Scientist: What is the starting design, and how does it sit on its target?

The target, Staphylococcus competence protein ComK: MTPIAKLLYFKSVIGPENLTISQFTTHQFTYPSTINNTLHYFLETHQKSYTLQIKQARQILKIRKFVPIYVKKDIILFPLKTQRAPIQYYINAHMITGLKSQGPQTIIFFENGFHITN

The starting antibody Fv: VH: DVKLQESGGGLVQPGGSLKLSCAASGFTFSKKFMSWVRQTPEKRLEWVAYIFPSGKTTYYPDTVKGRFTISRDNAKNTLYLQMNSLKEDTAMYYCARGGEFYISPLLFDVWGAGTTVTVSS VL: DIQMTQSPSSLSASLGGKVTITCKASQDIFNNVAWYQHKPGKGPRLLIHYGYTLQPGIPSRFSGSGSGRDYSFSISNLEPEDIATYYCLQYFGLATFGGGTKLEIK

Here is the predicted structure of the unmutated complex.
């Protein structure tokens, strides 16, 4: 049985080129685009729009910041950033298996042993 | 059958312009990333332009940026490359289909047979 | 830009034999490497993507391996139809190709 690719996160690549790492359980690659453009493309392929998803999430959850983006049943994207920086990640909350505090940082664990540090 | 067919190549003088076309069939063109890739006389392959499925976002390497414009007409299933200020651009130009969400847009899985552009006095 | 250094530039081998072509990237590319076969008068043909995954319809005598910066492509049981030029492509960053390897069968 071939493992099914599941999205773990998008990560913005800081540098002279606008690149976004797309991390899946089975592989990773880059979109040659900003993280926002990549997110908007991804939503479009699922027949969703960023503006509508944000509006609906704010209405349902009654929150104003760090609004999760619903894509489908098993893909709910949560923005991560430091206080004054642009968004570094959109993480798929459905794929998180654990959290660990390490001083001022949080380690976020995913399926298949992947992790990121925020 | 998935097919890409390039056209519009030819002989052009330095400083001139040329517009290439690529007709696509056998797949949902409007959902695919598309690229132009060229093969130089030295047999090197070089990516020269890439466009999102919607047509709104494009990318170019520095060697052609400002001189080449990739575009698409999703109603006609056609990809275009407008080439201006031609200089060291002699090559076979290929239309190439990129991947979908689960595979990189710059992994070219289908190519046309190419069209030749010759820049000569 | 990520550079791909492909070796060798040409090969000569016997029918039924095995050849190996390598590509070295200027940085880690996380298996974002593809291998193409190119014959005159045709567009390139994708053989392998993501380092080792065969495209549908590609014979298992074609193989790929590697990690980090160092990647290899092999053809076993060489057949006359394998006469072609072979290219690696990295697609982790903006796409760049190796310089190509011309394969001749003697």
């Amino acid at each position: 049985m071939t493992p099914i690719a599941k999205l773990l996160y998008f990560k913005s690549v800081i540098g002279p080129e606008n690149l976004t790492i797309s991390q899946f359980t089975t592989h990773q690659f880059t979109y040659p685009s900003t993280i926002n453009n990549t997110l908007h493309y991804f939503l479009e392929t699922h027949q969703k729009s960023y503006t509508l998803q944000i509006k609906q999430a704010r209405q349902i959850l009654k929150i104003r910041k760090f609004v999760p983006i619903y894509v489908k049943k098993d893909i709910i994207l949560f923005p991560l950033k430091t206080q004054r920086a642009p968004i570094q990640y959109y993480i798929n909350a459905h794929m998180i298996t654990g959290l660990k505090s390490q001083g001022p940082q949080t380690i976020i664990f995913f399926e298949n042993g992947f992790h990121i540090t925020n | 059958d998935v097919k890409l067919q390039e056209s519009g190549g030819g002989l052009v003088q330095p400083g001139g312009s040329l517009k290439l076309s690529c007709a696509a069939s056998g797949f949902t063109f409007s959902k695919k990333f598309m690229s132009w890739v060229r093969q130089t006389p030295e047999k090197r392959l070089e990516w020269v332009a890439y466009i999102f499925p919607s047509g709104k976002t494009t990318y170019y390497p520095d060697t052609v940026k400002g001189r080449f414009t990739i575009s698409r007409d999703n109603a006609k299933n056609t990809l275009y490359l407008q080439m201006n200020s031609l200089k060291e651009d002699t090559a076979m130009y290929y239309c190439a289909r990129g991947g979908e969400f689960y595979i990189s847009p710059l992994l070219f899985d289908v190519w046309g047979a190419g069209t030749t552009v010759t820049v000569s006095s | 830009d990520i550079q791909m250094t492909q070796s060798p530039s040409s090969l000569s081998a016997s029918l039924g034999g095995k050849v190996t072509i390598t590509c070295k990237a200027s940085q880690d590319i996380f298996n974002n490497v593809a291998w193409y076969q190119h014959k005159p008068g045709k567009g390139p043909r994708l053989l392998i993507h993501y380092g080792y995954t065969l495209q549908p319809g590609i014979p298992s005598r074609f193989s790929g391996s590697g990690s980090g910066r160092d990647y290899s492509f092999s053809i076993s049981n060489l057949e006359p139809e394998d006469i072609a030029t072979y290219y690696c492509l990295q697609y982790f960053g903006l796409a760049t190709f190796g310089g190509g390897t011309k394969l001749e069968i003697k």

Colleague: Every structure and binding effect here is computed, not measured. Numbering runs sequentially along each chain, heavy (HC) and light (LC). CDR-H3 and the LC loops lie against the target's stretch from F24 to P32, largely strand, while CDR-H1 and CDR-H2 reach Y41 on a target helix.

Scientist: What does HC Y102->F do, in CDR-H3?

Colleague: Predicted affinity decreases sharply. The tyrosine rests against target F24, and its backbone hydrogen-bonds to target H27. With phenylalanine, no reliable pose emerges. Only a hydroxyl is removed, and the known contacts don't explain so large an effect.

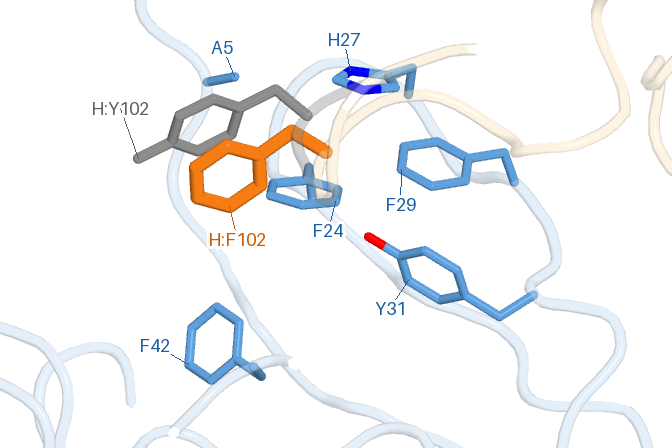
HC Y102->F near target F24 and H27, with the old side chain gray, the new one orange and target residues blue. The close-ups each come from a single predicted structure, whose polar contacts are dashed; a bond that most other predictions lack is treated as absent in the text.

Scientist: And LC F92->W, in CDR-L3?

Colleague: This candidate is a better predicted binder and becomes the incumbent. Tryptophan keeps phenylalanine's packing against target I21 and T30 and its backbone hydrogen bond to T30, and also reaches target Q28 and F29. The larger ring probably covers more of the strand, outweighing the loss of HC contacts with target F10 and P32.

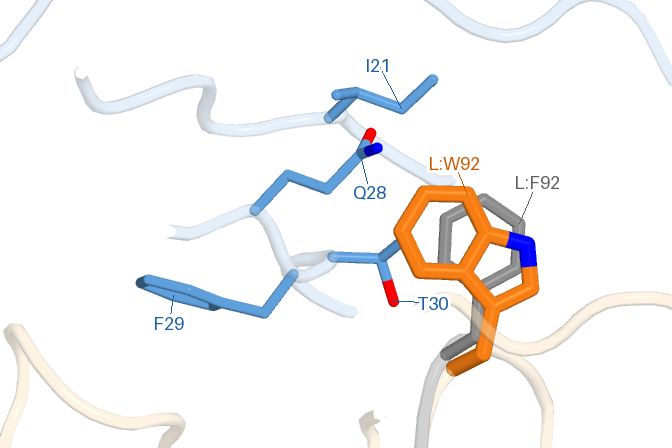
LC F92->W with target I21, Q28, F29 and T30.

Scientist: What about LC F30->S, in CDR-L1?

Colleague: Predicted affinity is about unchanged, so the incumbent stays. Serine still touches target Q28, as phenylalanine does, and adds a hydrogen bond to it. Some HC packing is gained too. A polar contact seems to serve about as well as a ring beside this glutamine.

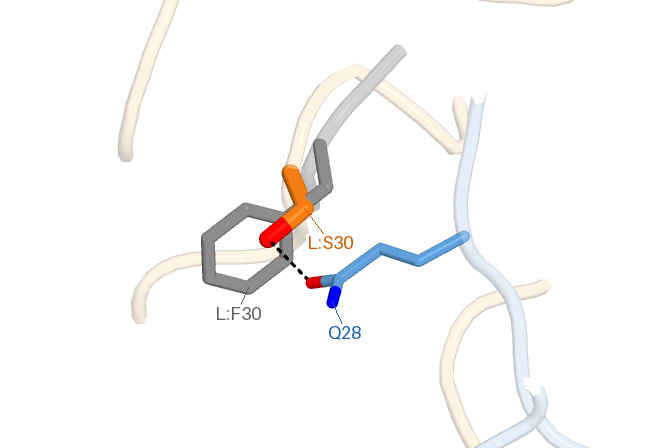
LC F30->S beside target Q28.

Scientist: How does HC Y102->F fare now that LC W92 is present?

Colleague: It is level with the incumbent in predicted binding, and is not kept. Both residues make the backbone bond to target H27, and phenylalanine adds contact with target F24. The hydroxyl looks dispensable in this background.

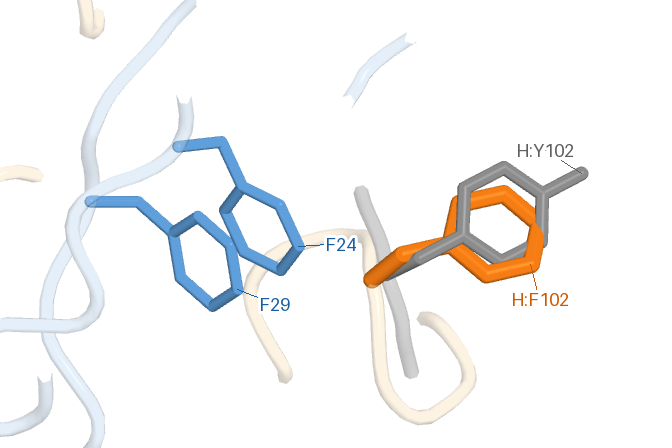
HC Y102->F with target F24 and F29.

Scientist: And LC L94->G, in CDR-L3?

Colleague: There is no real change in predicted affinity, and leucine stays. It leans on target E17, whereas glycine makes no lasting contact. HC Y59 picks up a hydrogen bond to E17, and HC F33 and Y50 gain packing, which may compensate.

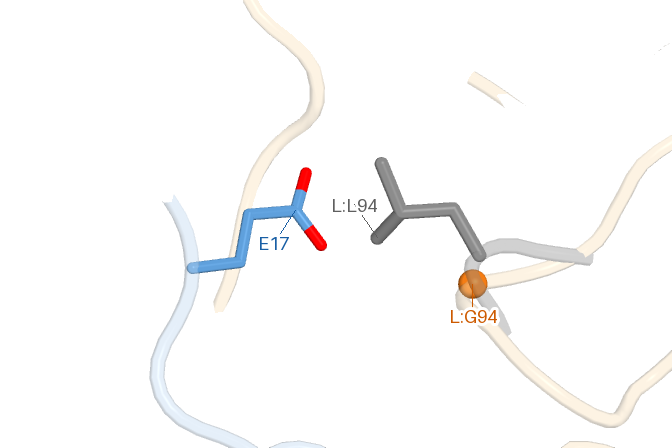
LC L94->G beside target E17.

Scientist: What happens with LC N32->K, in CDR-L1?

Colleague: The candidate is a far poorer predicted binder. Asparagine hydrogen-bonds to the backbone of target Q28 and lies against target F29, while the lysine version has no dependable pose. A short, neutral amide suits a close approach to a strand, where a long, charged side chain probably cannot fit.

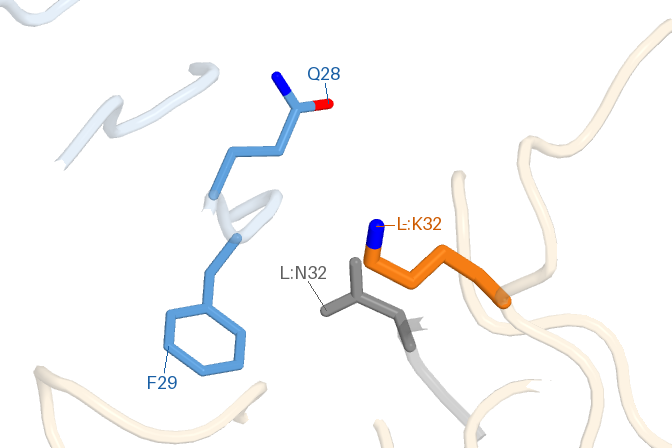
LC N32->K with target Q28 and F29.

Scientist: And HC F101->T, in CDR-H3?

Colleague: Predicted affinity increases, making this the new incumbent. Phenylalanine packs against target Y31, Y41, F42 and T45, with a backbone hydrogen bond to Y31. Threonine keeps that bond and the packing on F42 and T45, and adds a backbone bond to Y41 and a hydrogen bond to T45. HC Y50 also gains a bond to the backbone of target P32. A small polar residue apparently lets the loop satisfy hydrogen-bonding groups among these rings.

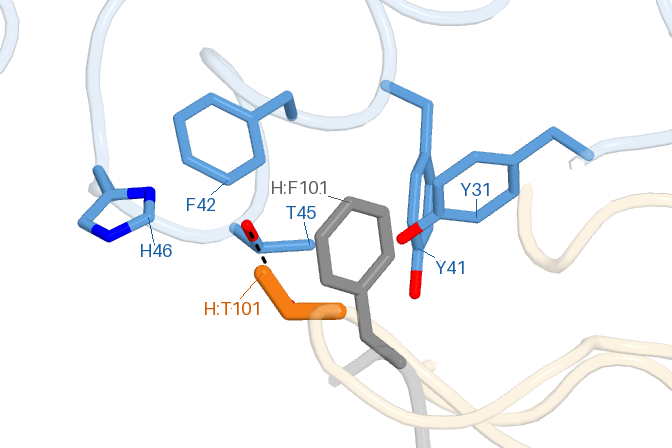
HC F101->T with target Y31, Y41, F42 and T45.

Scientist: With HC T101 in place, what does HC Y102->F do?

Colleague: Here predicted affinity decreases, so tyrosine stays. It now contacts target F42 as well as F24. Phenylalanine retains F24 and the backbone bond to target H27 but loses F42, and HC T101 stops packing against target T45. The cost of this substitution evidently depends on the surrounding design.

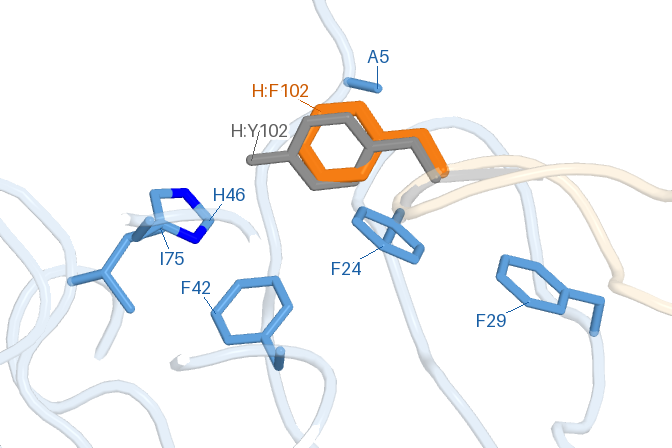
HC Y102->F with target F24, F29, F42 and H46.

Scientist: And HC Y102->W?

Colleague: It is a poorer predicted binder than the incumbent. The backbone bond to target H27 survives, but packing against target F24 and F42 goes. Next door, HC T101 loses its bonds to target Y41 and T45 and its contact with F42. The bulkier ring may displace the loop.

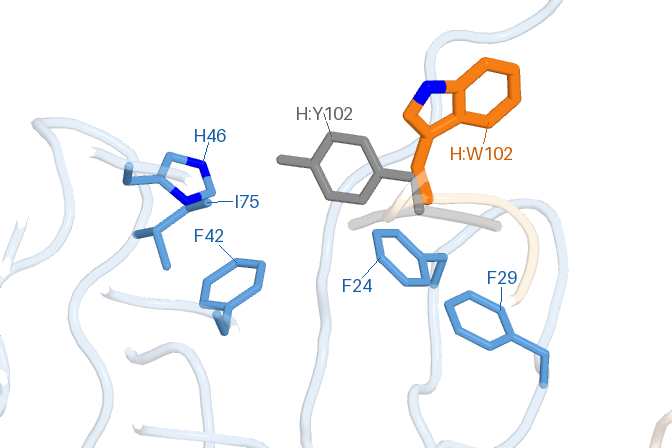
HC Y102->W with target F24, F29, F42 and H46.

Scientist: What about HC T57->Y, in CDR-H2?

Colleague: This gives a better predicted binder, which takes over as the incumbent. Threonine only grazes N37 on the target helix. Tyrosine packs against it, and HC Y59 gains a hydrogen bond to the same residue. The longer side chain seems to bridge a gap at the edge of the interface.

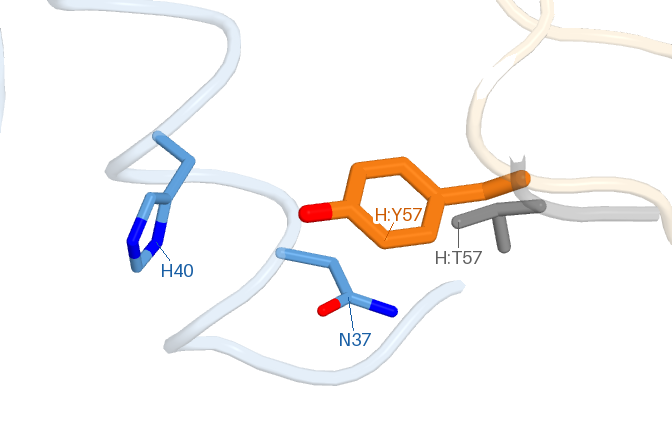
HC T57->Y with target N37 and H40.

Scientist: And HC F33->Q, in CDR-H1?

Colleague: Predicted affinity decreases steeply. Phenylalanine touches both target Y31 and Y41. Glutamine packs on and hydrogen-bonds to Y41 but leaves Y31. Despite a little new packing elsewhere, HC Y50, Y59 and T101 each lose a hydrogen bond. The ring probably ties the two target tyrosines into one binding surface.

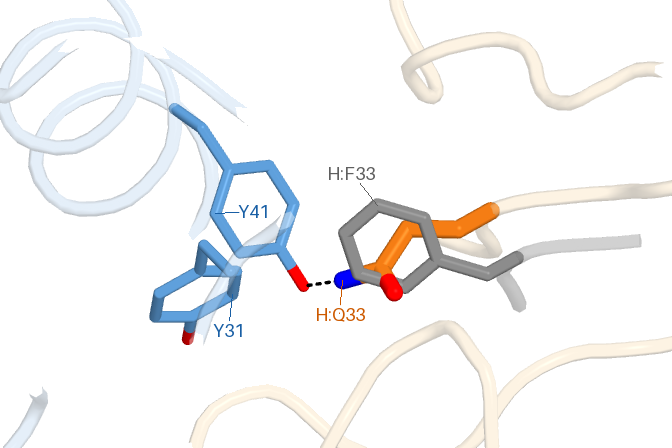
HC F33->Q with target Y31 and Y41.

Scientist: How about HC F52->R, in CDR-H2?

Colleague: The result is a poorer predicted binder. Phenylalanine lies against target S33 and Y41. Arginine keeps Y41 and hydrogen-bonds to the side chain and backbone of target N37, but gives up S33. HC Y59 loses its hold on both S33 and N37, so the new bonds may merely replace existing ones.

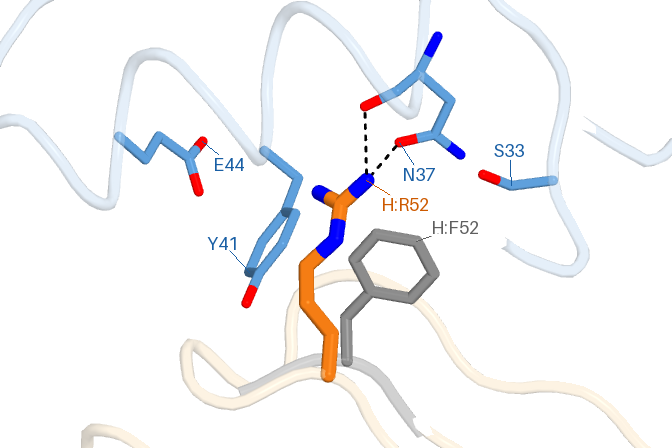
HC F52->R with target S33, N37, Y41 and E44.

Scientist: And HC F33->L?

Colleague: A large decrease in predicted affinity follows. Leucine hardly reaches target Y41 and loses Y31. HC Y50 and Y59 lose hydrogen bonds and HC F52 leaves target S33, though HC S54 gains a bond to target E44. Taken with glutamine, this suggests the site needs a flat aromatic ring, and hydrophobicity alone is not enough.

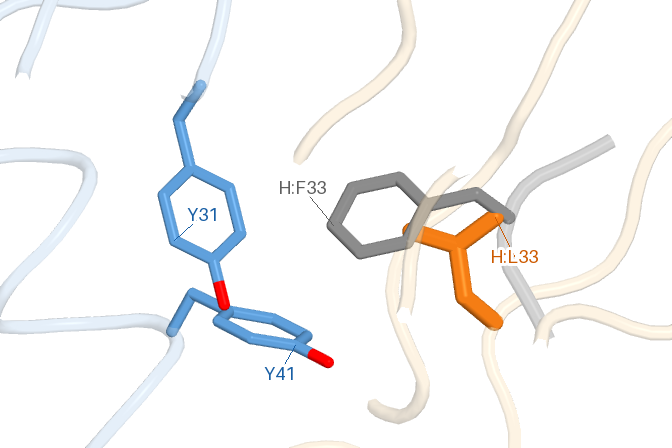
HC F33->L with target Y31 and Y41.

Scientist: What does HC P53->Y do, in CDR-H2?

Colleague: That candidate is a much poorer predicted binder. Tyrosine keeps proline's contact with target Y41 and adds packing and a hydrogen bond to target E44. However, HC F52 comes off Y41, and the hydrogen bonds of HC Y50, Y57 and Y59 are reshuffled. Proline's compact, rigid ring may hold the loop in the shape its neighbours need.

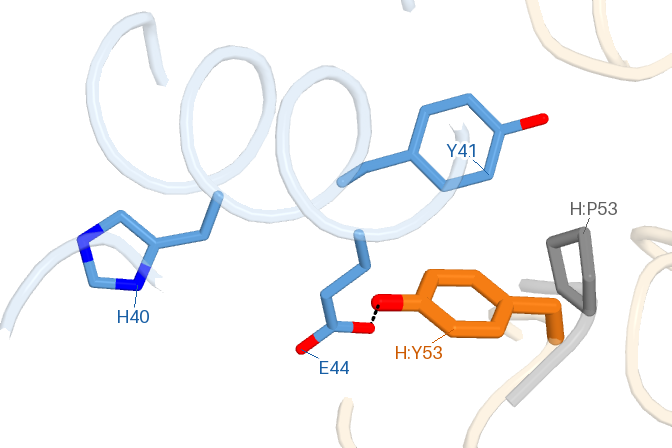
HC P53->Y with target H40, Y41 and E44.

Scientist: And LC W92->Y?

Colleague: Predicted affinity decreases, so tryptophan stays. Tyrosine preserves the backbone bond to target T30 but loses the packing against target I21, Q28, F29 and T30. Of the three aromatics tried here, the broad indole appears to cover the strand best.

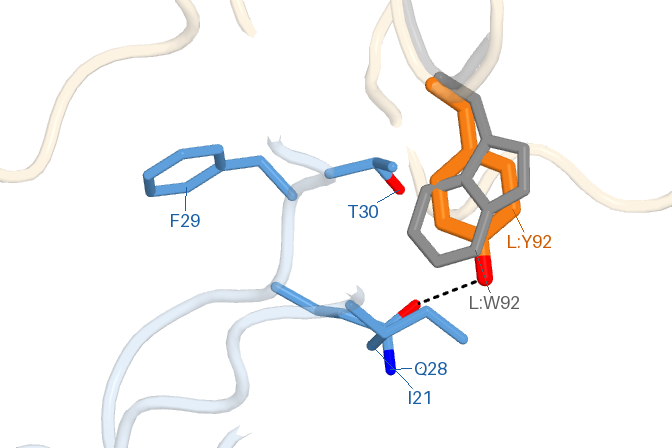
LC W92->Y with target I21, Q28, F29 and T30.

Scientist: Which design comes out best overall?

Colleague: The one carrying LC F92->W, HC F101->T and HC T57->Y. It is a far better predicted binder than the start, with a confidently modelled interface.

Its sequence: VH: DVKLQESGGGLVQPGGSLKLSCAASGFTFSKKFMSWVRQTPEKRLEWVAYIFPSGKYTYYPDTVKGRFTISRDNAKNTLYLQMNSLKEDTAMYYCARGGETYISPLLFDVWGAGTTVTVSS VL: DIQMTQSPSSLSASLGGKVTITCKASQDIFNNVAWYQHKPGKGPRLLIHYGYTLQPGIPSRFSGSGSGRDYSFSISNLEPEDIATYYCLQYWGLATFGGGTKLEIK

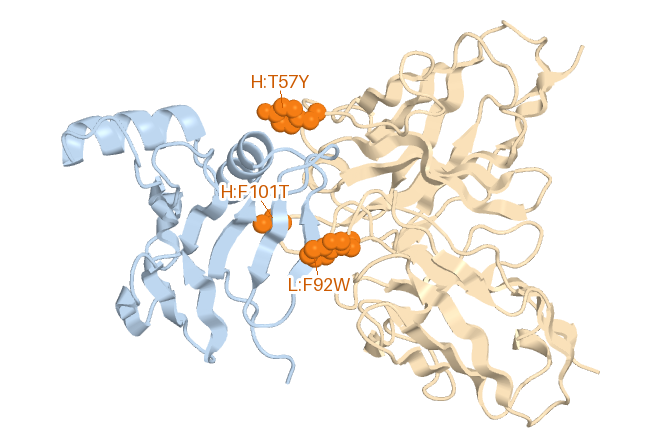
The whole final complex, with the target pale blue, the binder pale orange and side chains that differ from the start as orange spheres.

Scientist: So what does this target want from a binder?

Colleague: Along the target's strand, the predictions favor broad packing combined with backbone hydrogen bonds: tryptophan at LC 92 over target I21 and Q28 to T30, and a short amide at LC 32. In CDR-H3 they favor small, polar threonine at HC 101, bonding to target Y31, Y41 and T45, beside tyrosine at HC 102 against target F24 and F42.

Around the target helix, they favor phenylalanine at HC 33 and HC 52 and proline at HC 53, all meeting target Y41, plus tyrosine at HC 57 against target N37. LC 30 and LC 94 tolerate the smaller residues tried, without predicted gain.

They disfavor lysine at LC 32, tyrosine at LC 92, tryptophan or phenylalanine at HC 102, and losing the aromatic ring at HC 33. They also weigh against gaining a hydrogen bond at the expense of neighbouring contacts, as with glutamine at HC 33, arginine at HC 52 and tyrosine at HC 53.